# Editing a minibinder against a muconolactone Delta-isomerase family protein

The target is a muconolactone Delta-isomerase family protein from Actinomycetes.

Target sequence: MEFLVSISLDLNRVPEGQREALLAAEREAALRLGAEGVIVRMWRVRGEARTVGVWRAESDGDLDAALGRLPLRPWLEVTATALEEHYADPGR

Starting binder: MSEFERRAAEIVAEALRESPGVALSPEAVRRIRYIVLIYLDMGGDVEEARELARELIRKAREAQ

Structure prediction before any mutation:
């Protein structure tokens, strides 16, 4: 099951003393999720301080658990939309 | 060098020019660039990235 996930971070909400360590840990966690096939694709949105990506999980609950593996999760604004196959998708 | 790597380097270079002070080791500068790059790669705002660079430079100078 795939989800379209939009993520943004308000850095001002992250405690100053923790920003460096949390950002480094976030990158490591995101790379591991990518290696596991949980994060399938990721893009920056041009002109906005936001990313969008395709995440793979078996349920909404499994997606929430995967997002919870991101160290910055408490400060992320996350929107997720569950996706289904479309007959016109050239990647089918 | 990717566009994001170049952008991070520019942000840190600008922050260093704006705030003259004790010289940072090459390792400290590389670490600061790396953290700024991470923030930009996750969709971080450019103006917030500038503030992050200033914070990290200040902290690195205090630690030397």
């Amino acid at each position: 099951m795939e989800f379209l996930v939009s993520i943004s971070l308000d850095l001002n909400r992250v405690p100053e003393g923790q920003r460096e360590a949390l950002l480094a840990a976030e990158r490591e966690a995101a790379l591991r999720l990518g290696a596991e096939g949980v994060i399938v694709r990721m893009w920056r949105v041009r002109g906005e301080a936001r990313t969008v990506g395709v995440w793979r999980a078996e349920s909404d609950g499994d997606l929430d658990a995967a997002l919870g593996r991101l160290p910055l999760r408490p400060w992320l604004e996350v929107t997720a939309t569950a996706l289904e196959e479309h007959y016109a998708d050239p990647g089918r | 060098m990717s566009e994001f790597e170049r952008r991070a380097a520019e942000i840190v270079a600008e922050a260093l020019r704006e705030s003259p002070g004790v010289a940072l080791s090459p390792e400290a500068v590389r670490r600061i660039r790396y953290i700024v790059l991470i923030y930009l790669d996750m969709g971080g705002d450019v103006e917030e990235a500038r503030e992050l660079a200033r914070e990290l430079i200040r902290k690195a100078r205090e630690a030397q």

Every structure and binding effect described here, however plausible, is computed rather than measured.

## Variant 1

Q: What happens when the starting binder changes Ile38 to Val in helix 2, Gly43 to Thr in the following loop and Leu52 to Phe in helix 3?

A: It is predicted to bind far worse, with no reliable placement on the target. Originally, Ile38 rests against target Leu23 and Arg27, Gly43 shares a backbone hydrogen bond with target Arg50, and Leu52 meets target Leu11 and Arg19. Any of the edits could be responsible. The starting design remains the baseline, the best design so far.

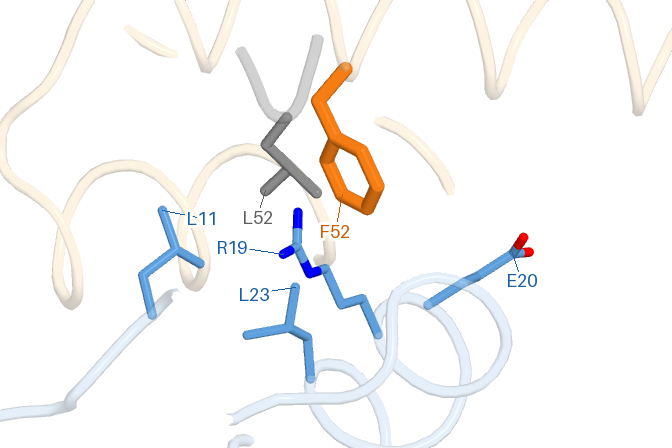
Binder Leu52 to Phe, with the old side chain gray, the new one orange, and target Leu11, Arg19, Glu20 and Leu23 blue. Throughout, dashed lines are the polar contacts of just the one model drawn; the description keeps to bonds found in a majority of the models.

## Variant 2

Q: How does the binder fare with Leu52 to Glu alone?

A: Predicted binding is far worse, and no dependable pose emerges. The edit puts a charge where leucine lay against target Leu11 and Arg19. Although arginine could pair with glutamate, this spot probably needs a nonpolar side chain.

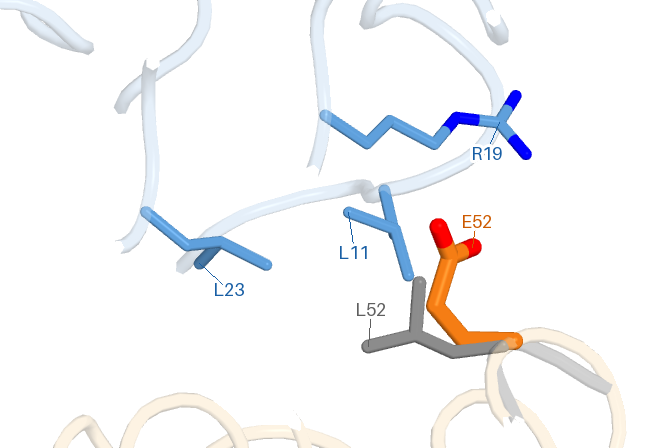
Binder Leu52 to Glu, overlaid on the baseline pose, with target Leu11, Arg19 and Leu23.

## Variant 3

Q: What follows from Gly44 to Asp in the binder's loop, with Glu55 to Arg and Leu56 to Ile in helix 3?

A: The variant is predicted to bind much worse, and its position is uncertain. Baseline Gly44 and Leu56 only graze the target, whereas Glu55 forms a salt bridge with target Arg19. Reversing that charge may cause repulsion, though the edits cannot be separated.

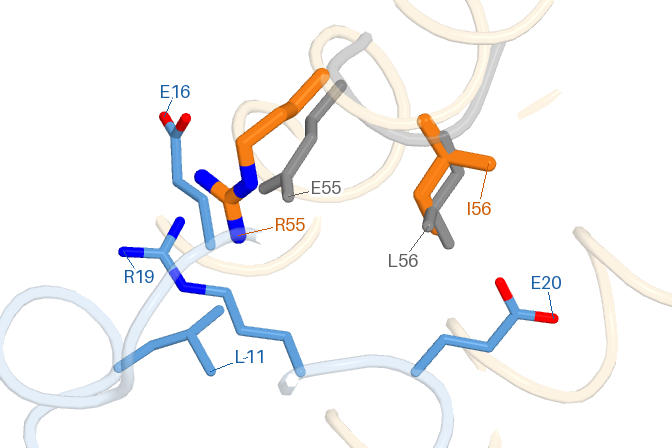
Binder Glu55 to Arg and Leu56 to Ile, overlaid on the baseline pose, with target Leu11, Glu16, Arg19 and Glu20.

## Variant 4

Q: What do Ile35 to Trp and Asp41 to Glu do in the binder's helix 2?

A: They make predicted binding far worse, leaving no trustworthy pose. Ile35 sits against target Glu20 and Leu23, where a bulky indole may not fit. Asp41 only brushes target Arg44 and Thr51, but lengthening it could also contribute.

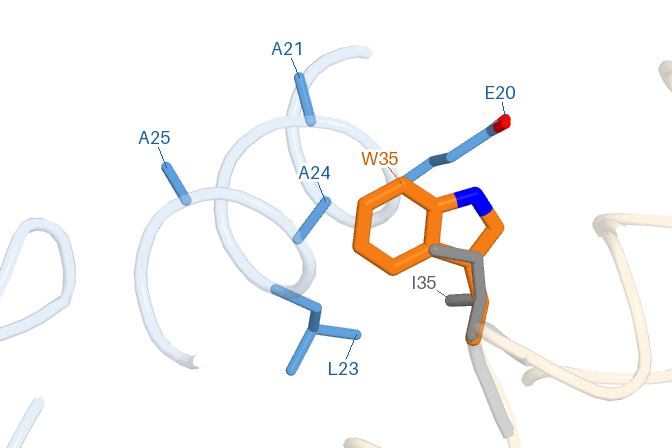
Binder Ile35 to Trp, overlaid on the baseline pose, with target Glu20, Leu23 and Ala24.

## Variant 5

Q: What is the effect of Met42 to Ser at the end of the binder's helix 2?

A: The binder is predicted to bind far worse and cannot be placed with confidence. Methionine reaches target Leu9, Glu26 and Leu72. Short, polar serine probably cannot cover this largely hydrophobic patch.

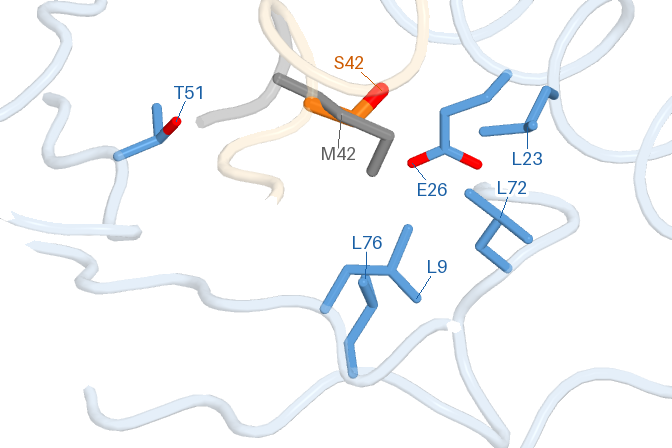
Binder Met42 to Ser, with target Leu9, Glu26, Leu72 and their neighbours.

## Variant 6

Q: How does the binder respond to Phe4 to Ile in helix 1 and Tyr34 to Glu in helix 2?

A: It is predicted to bind better, and both edits enter the baseline. Ile4 leans on target Arg44 as phenylalanine did, while Glu34 gives up tyrosine's contact with target Arg27. Binder Arg31 also loses its packing against target Glu20, and binder Leu40 its backbone hydrogen bond to target Arg44. These contacts do not explain the gain.

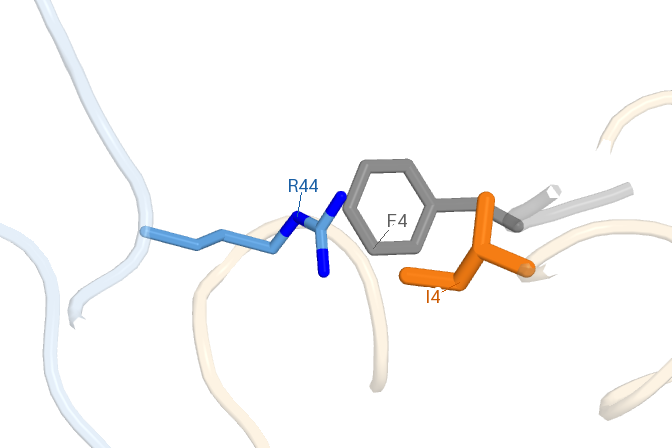
Binder Phe4 to Ile, with target Arg44.

## Variant 7

Q: What does Met42 to Ala do in the binder's helix 2?

A: Predicted binding becomes far worse. Methionine's contacts with target Leu9, Glu26 and Leu72 give way to glancing ones with target Ile7 and Thr51. Since alanine and serine both fare badly, lost reach is a likelier cause than polarity alone.

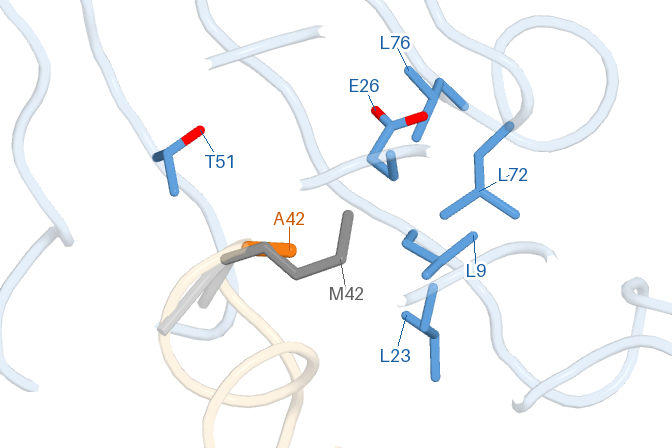
Binder Met42 to Ala, with target Leu9, Glu26, Thr51 and Leu72.

## Variant 8

Q: What happens with Glu48 to Lys and Glu55 to Lys in the binder's helix 3?

A: This variant is predicted to bind much worse, with its pose unresolved. In the baseline, Glu48 hydrogen-bonds to target Asn12, while Glu55 pairs with target Arg19 and hydrogen-bonds to the backbone of target Gly17. Lysine cannot accept such bonds, which may outweigh any attraction to nearby target Glu16.

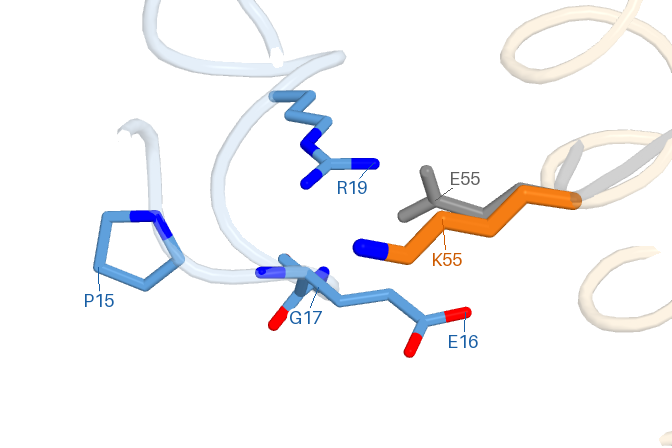
Binder Glu55 to Lys, overlaid on the baseline pose, with target Pro15, Glu16, Gly17 and Arg19.

## Variant 9

Q: How do the binder edits Ile38 to Ala, Leu52 to Phe and Glu55 to Phe fare together?

A: The combination is predicted to bind far worse and yields no convincing complex. Alanine offers less surface to target Leu23 and Arg27, Phe52 adds bulk near target Leu11, and Phe55 cannot form a salt bridge with target Arg19. Each is a possible cause.

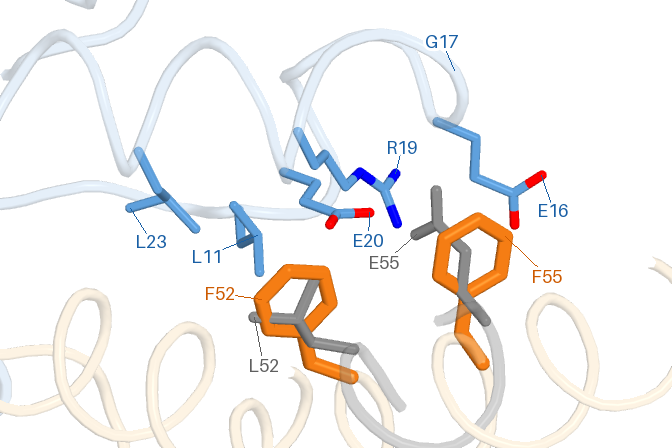
Binder Leu52 to Phe and Glu55 to Phe, with target Leu11, Glu16, Arg19 and Leu23.

## Variant 10

Q: What comes of Ile38 to Leu and Tyr39 to Ile in the binder's helix 2?

A: Binding is predicted to be far worse, and the binder has no well-defined placement. Baseline Ile38 meets target Leu23 and Arg27, and Tyr39 spans target Leu9, Leu11 and Leu23. Both replacements are hydrophobic, so shape and reach appear to matter too.

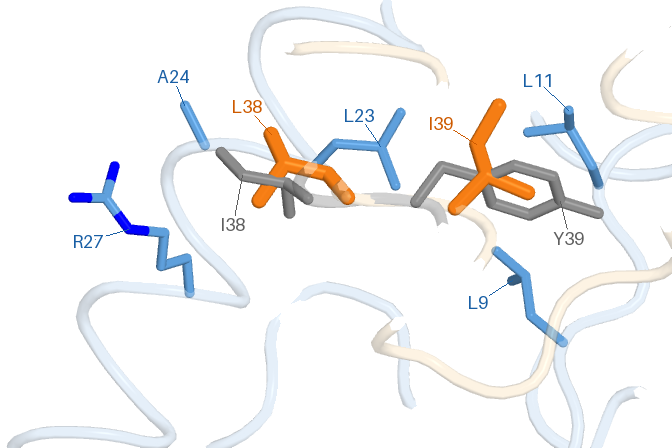
Binder Ile38 to Leu and Tyr39 to Ile, with target Leu9, Leu11, Leu23 and Arg27.

## Variant 11

Q: What if the binder combines Ile38 to Leu, Leu52 to Ile and Glu55 to Lys?

A: It is predicted to bind far worse, in a shifted pose. Leu38 keeps target Leu23 but trades target Arg27 for Glu26. Ile52 leaves target Leu11, Arg19 and Leu23 for Glu20, and Lys55 loses the salt bridge to target Arg19. Binder Tyr39 also comes off target Leu9. New contacts, including a hydrogen bond from binder Ser2 to target Arg44, apparently do not compensate.

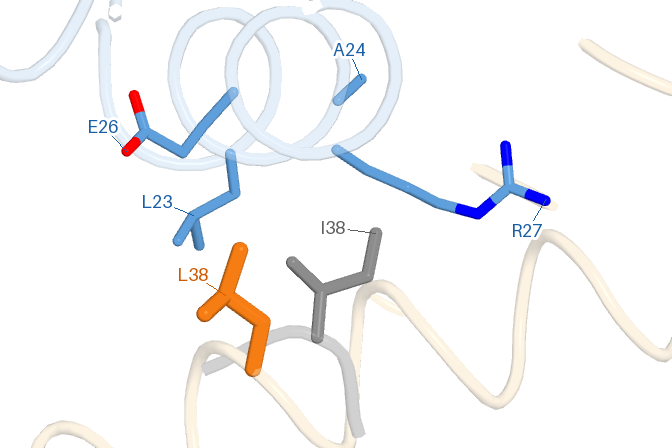
Binder Ile38 to Leu, with target Leu23, Ala24, Glu26 and Arg27.

## Variant 12

Q: What is the effect of Glu48 to Gln in the binder's helix 3?

A: The variant is predicted to bind better and becomes the baseline. Glutamate's hydrogen bond to target Asn12 is replaced by bonds to target Asp10 and the Leu11 backbone, and glutamine nestles against both residues. A neutral amide that can donate hydrogen bonds probably suits this acidic neighbourhood better than a carboxylate.

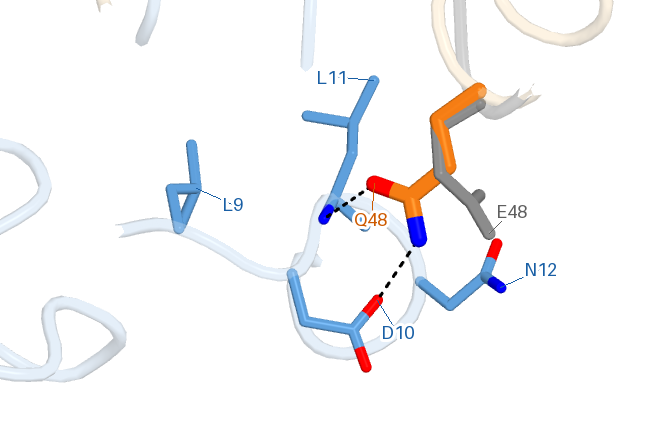
Binder Glu48 to Gln, with target Leu9, Asp10, Leu11 and Asn12.

## Variant 13

Q: How does the binder fare with Arg31 to Gln in helix 2 and Leu52 to Lys in helix 3?

A: Its predicted binding is far worse, without a credible pose. Baseline Arg31 only skims target Glu20, but Leu52 lies among target Leu11, Arg19 and Leu23. As with glutamate earlier, a charge at position 52 is the likelier problem, though it is not isolated here.

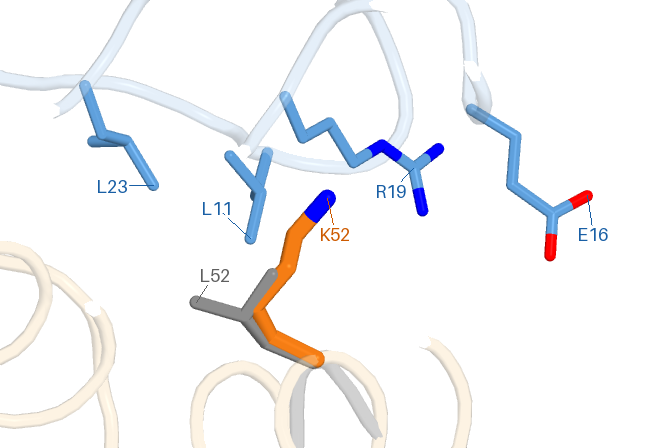
Binder Leu52 to Lys, overlaid on the baseline pose, with target Leu11, Glu16, Arg19 and Leu23.

## Variant 14

Q: What follows from Arg7 to Leu in the binder's helix 1, Arg30 to Ala in helix 2 and Asp45 to His in the loop?

A: Predicted binding is better, and all three edits join the baseline. His45 settles against target Ala49, which aspartate scarcely reached. Binder positions 7 and 30 make no lasting target contact before or after. The new packing may help, but the credit belongs to the group.

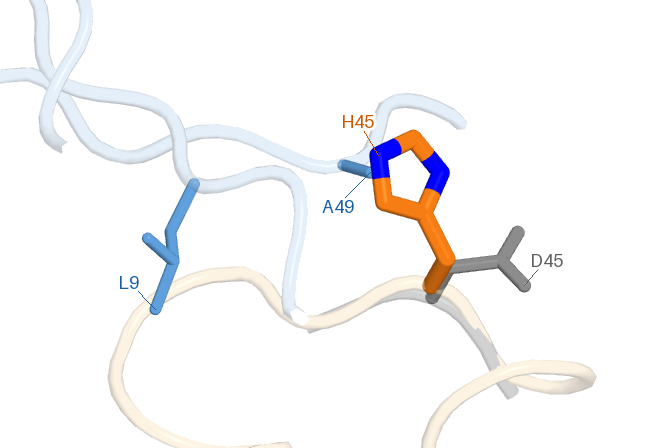
Binder Asp45 to His, with target Leu9 and Ala49.

## Variant 15

Q: What does binder Leu52 to Phe do on its own?

A: The binder is predicted to bind worse. Phenylalanine retains leucine's contacts with target Leu11, Arg19 and Leu23, but binder Ile35 loses its packing against target Leu23, as does binder Gln48 against target Leu11. The larger ring may hold these residues away from the surface.

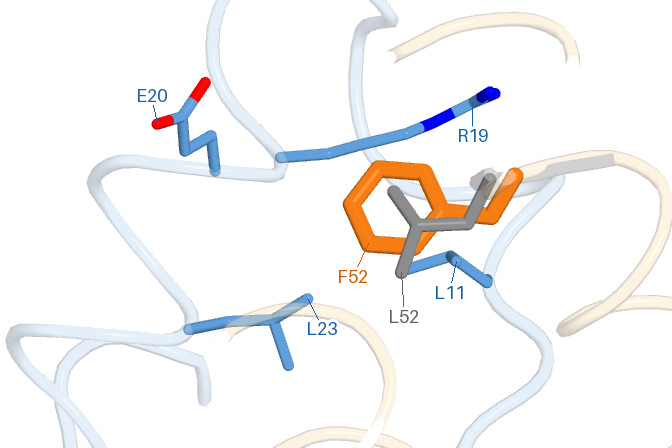
Binder Leu52 to Phe, with target Leu11, Arg19, Glu20 and Leu23.

## Variant 16

Q: What happens when the binder takes Ile4 to Phe and Gln48 to Glu?

A: The pair is predicted to bind far worse. Either side chain at position 4 contacts target Arg44. Glu48, however, loses glutamine's hydrogen bonds to target Asp10 and Leu11, and only brushes target Leu11 and Asn12. That fits Variant 12, although Phe4 may share in the loss.

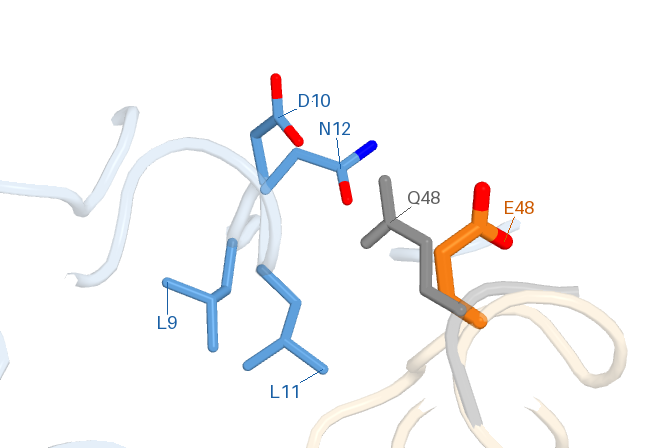
Binder Gln48 to Glu, with target Leu9, Asp10, Leu11 and Asn12.

## Variant 17

Q: How do Ala30 to Arg in helix 2, with Gln48 to Glu and Glu51 to Arg in helix 3, affect the binder?

A: They make predicted binding worse. Position 30 still has no steady partner, and position 51 still only grazes target Asn12. Glu48 exchanges the bonds to target Asp10 and Leu11 for one to Asn12, and binder Leu52 loses target Leu23. Losing the amide again seems the main cost.

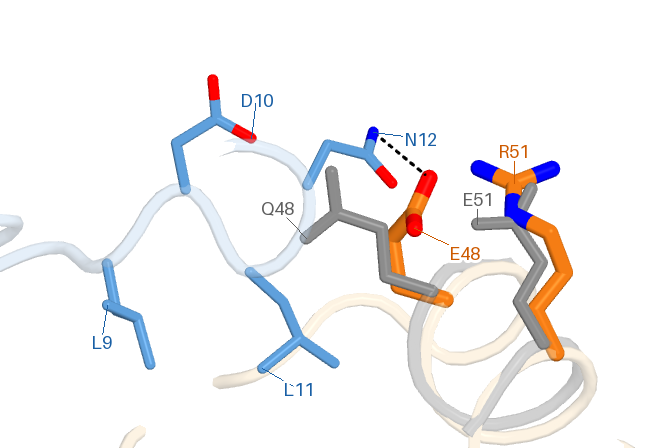
Binder Gln48 to Glu and Glu51 to Arg, with target Leu9, Asp10, Leu11 and Asn12.

## Variant 18

Q: What comes of Gln48 to Trp, Glu55 to Arg and Leu56 to Arg in the binder's helix 3?

A: The variant is predicted to bind much worse, and no reliable arrangement is found. Tryptophan probably cannot reproduce glutamine's bonds to target Asp10 and Leu11. Arg55 would face target Arg19 with a like charge, and Arg56 replaces a leucine resting on target Glu20. Their separate effects are unknown.

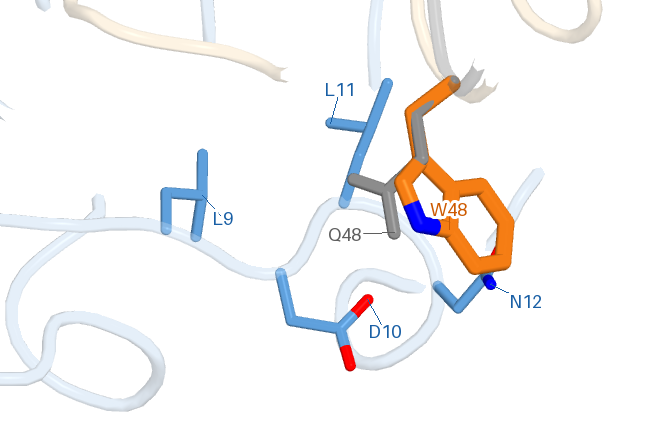
Binder Gln48 to Trp, overlaid on the baseline pose, with target Leu9, Asp10, Leu11 and Asn12.

## Variant 19

Q: What do Glu51 to Arg, Glu55 to Ala and Arg58 to Tyr do in the binder's helix 3?

A: Binding is predicted to be worse. Position 51 keeps its faint contact with target Asn12, but the salt bridges from Glu55 to target Arg19 and from Arg58 to target Glu16 disappear. Binder Ile35 and Leu52 both lose target Leu23, and Leu52 also loses target Arg19, suggesting that the charge pairs help seat the hydrophobic side chains.

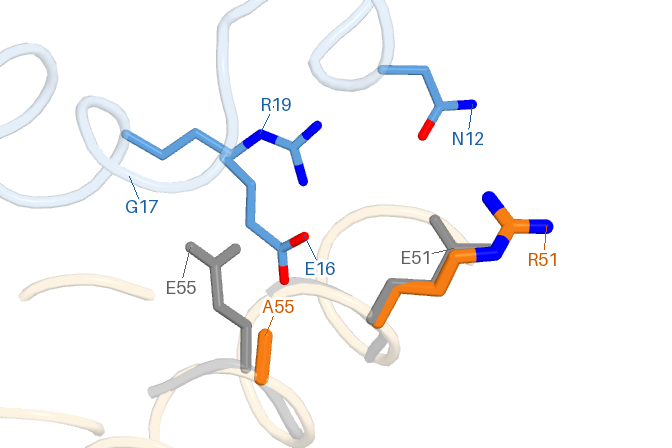
Binder Glu55 to Ala and Glu51 to Arg, with target Asn12, Glu16, Gly17 and Arg19.

## The final design

Variant 14 is the best overall and is predicted to bind far better than the start, with a confidently modelled interface. It carries Phe4 to Ile, Arg7 to Leu, Arg30 to Ala, Tyr34 to Glu, Asp45 to His and Glu48 to Gln.

Final binder: MSEIERLAAEIVAEALRESPGVALSPEAVARIREIVLIYLDMGGHVEQARELARELIRKAREAQ

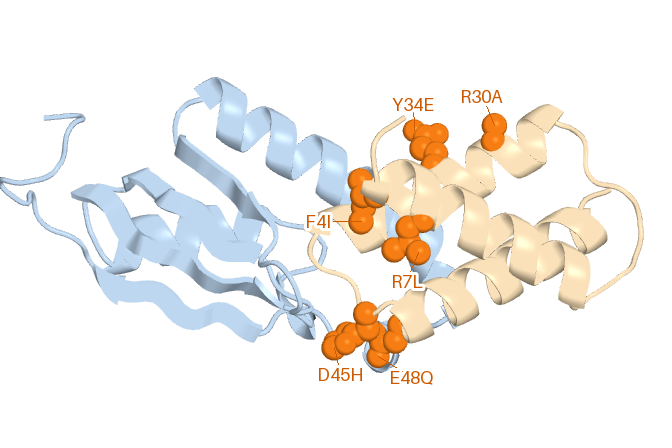
The final complex, with the target pale blue, the binder pale orange and side chains that differ from the start as orange spheres.

## What this target wants from a binder

The predictions favor closely fitted hydrophobic side chains over target Leu9, Leu11, Leu23 and Leu72. Single edits support a long nonpolar residue at binder position 42, here methionine, and leucine at 52. Binder Ile35, Ile38 and Tyr39 complete this surface, though their importance is inferred from combined edits.

Around that patch, the predictions favor glutamine at binder position 48, hydrogen-bonded to target Asp10 and the Leu11 backbone. Combined edits also point to an acid at binder position 55 facing target Arg19, and perhaps a base at 58 facing target Glu16. In the final model, binder Arg31 and Asp41 form salt bridges with target Glu20 and Arg44 respectively, and binder Gly43 bonds to the backbone of target Arg50. Binder Ile4 and His45 contact target Arg44 and Ala49, but neither edit is tested alone.

The changes to avoid, on these predictions, are shortening binder Met42, putting a charge or an aromatic ring at 52, returning an acid to 48, and probably removing or reversing the charge at 55.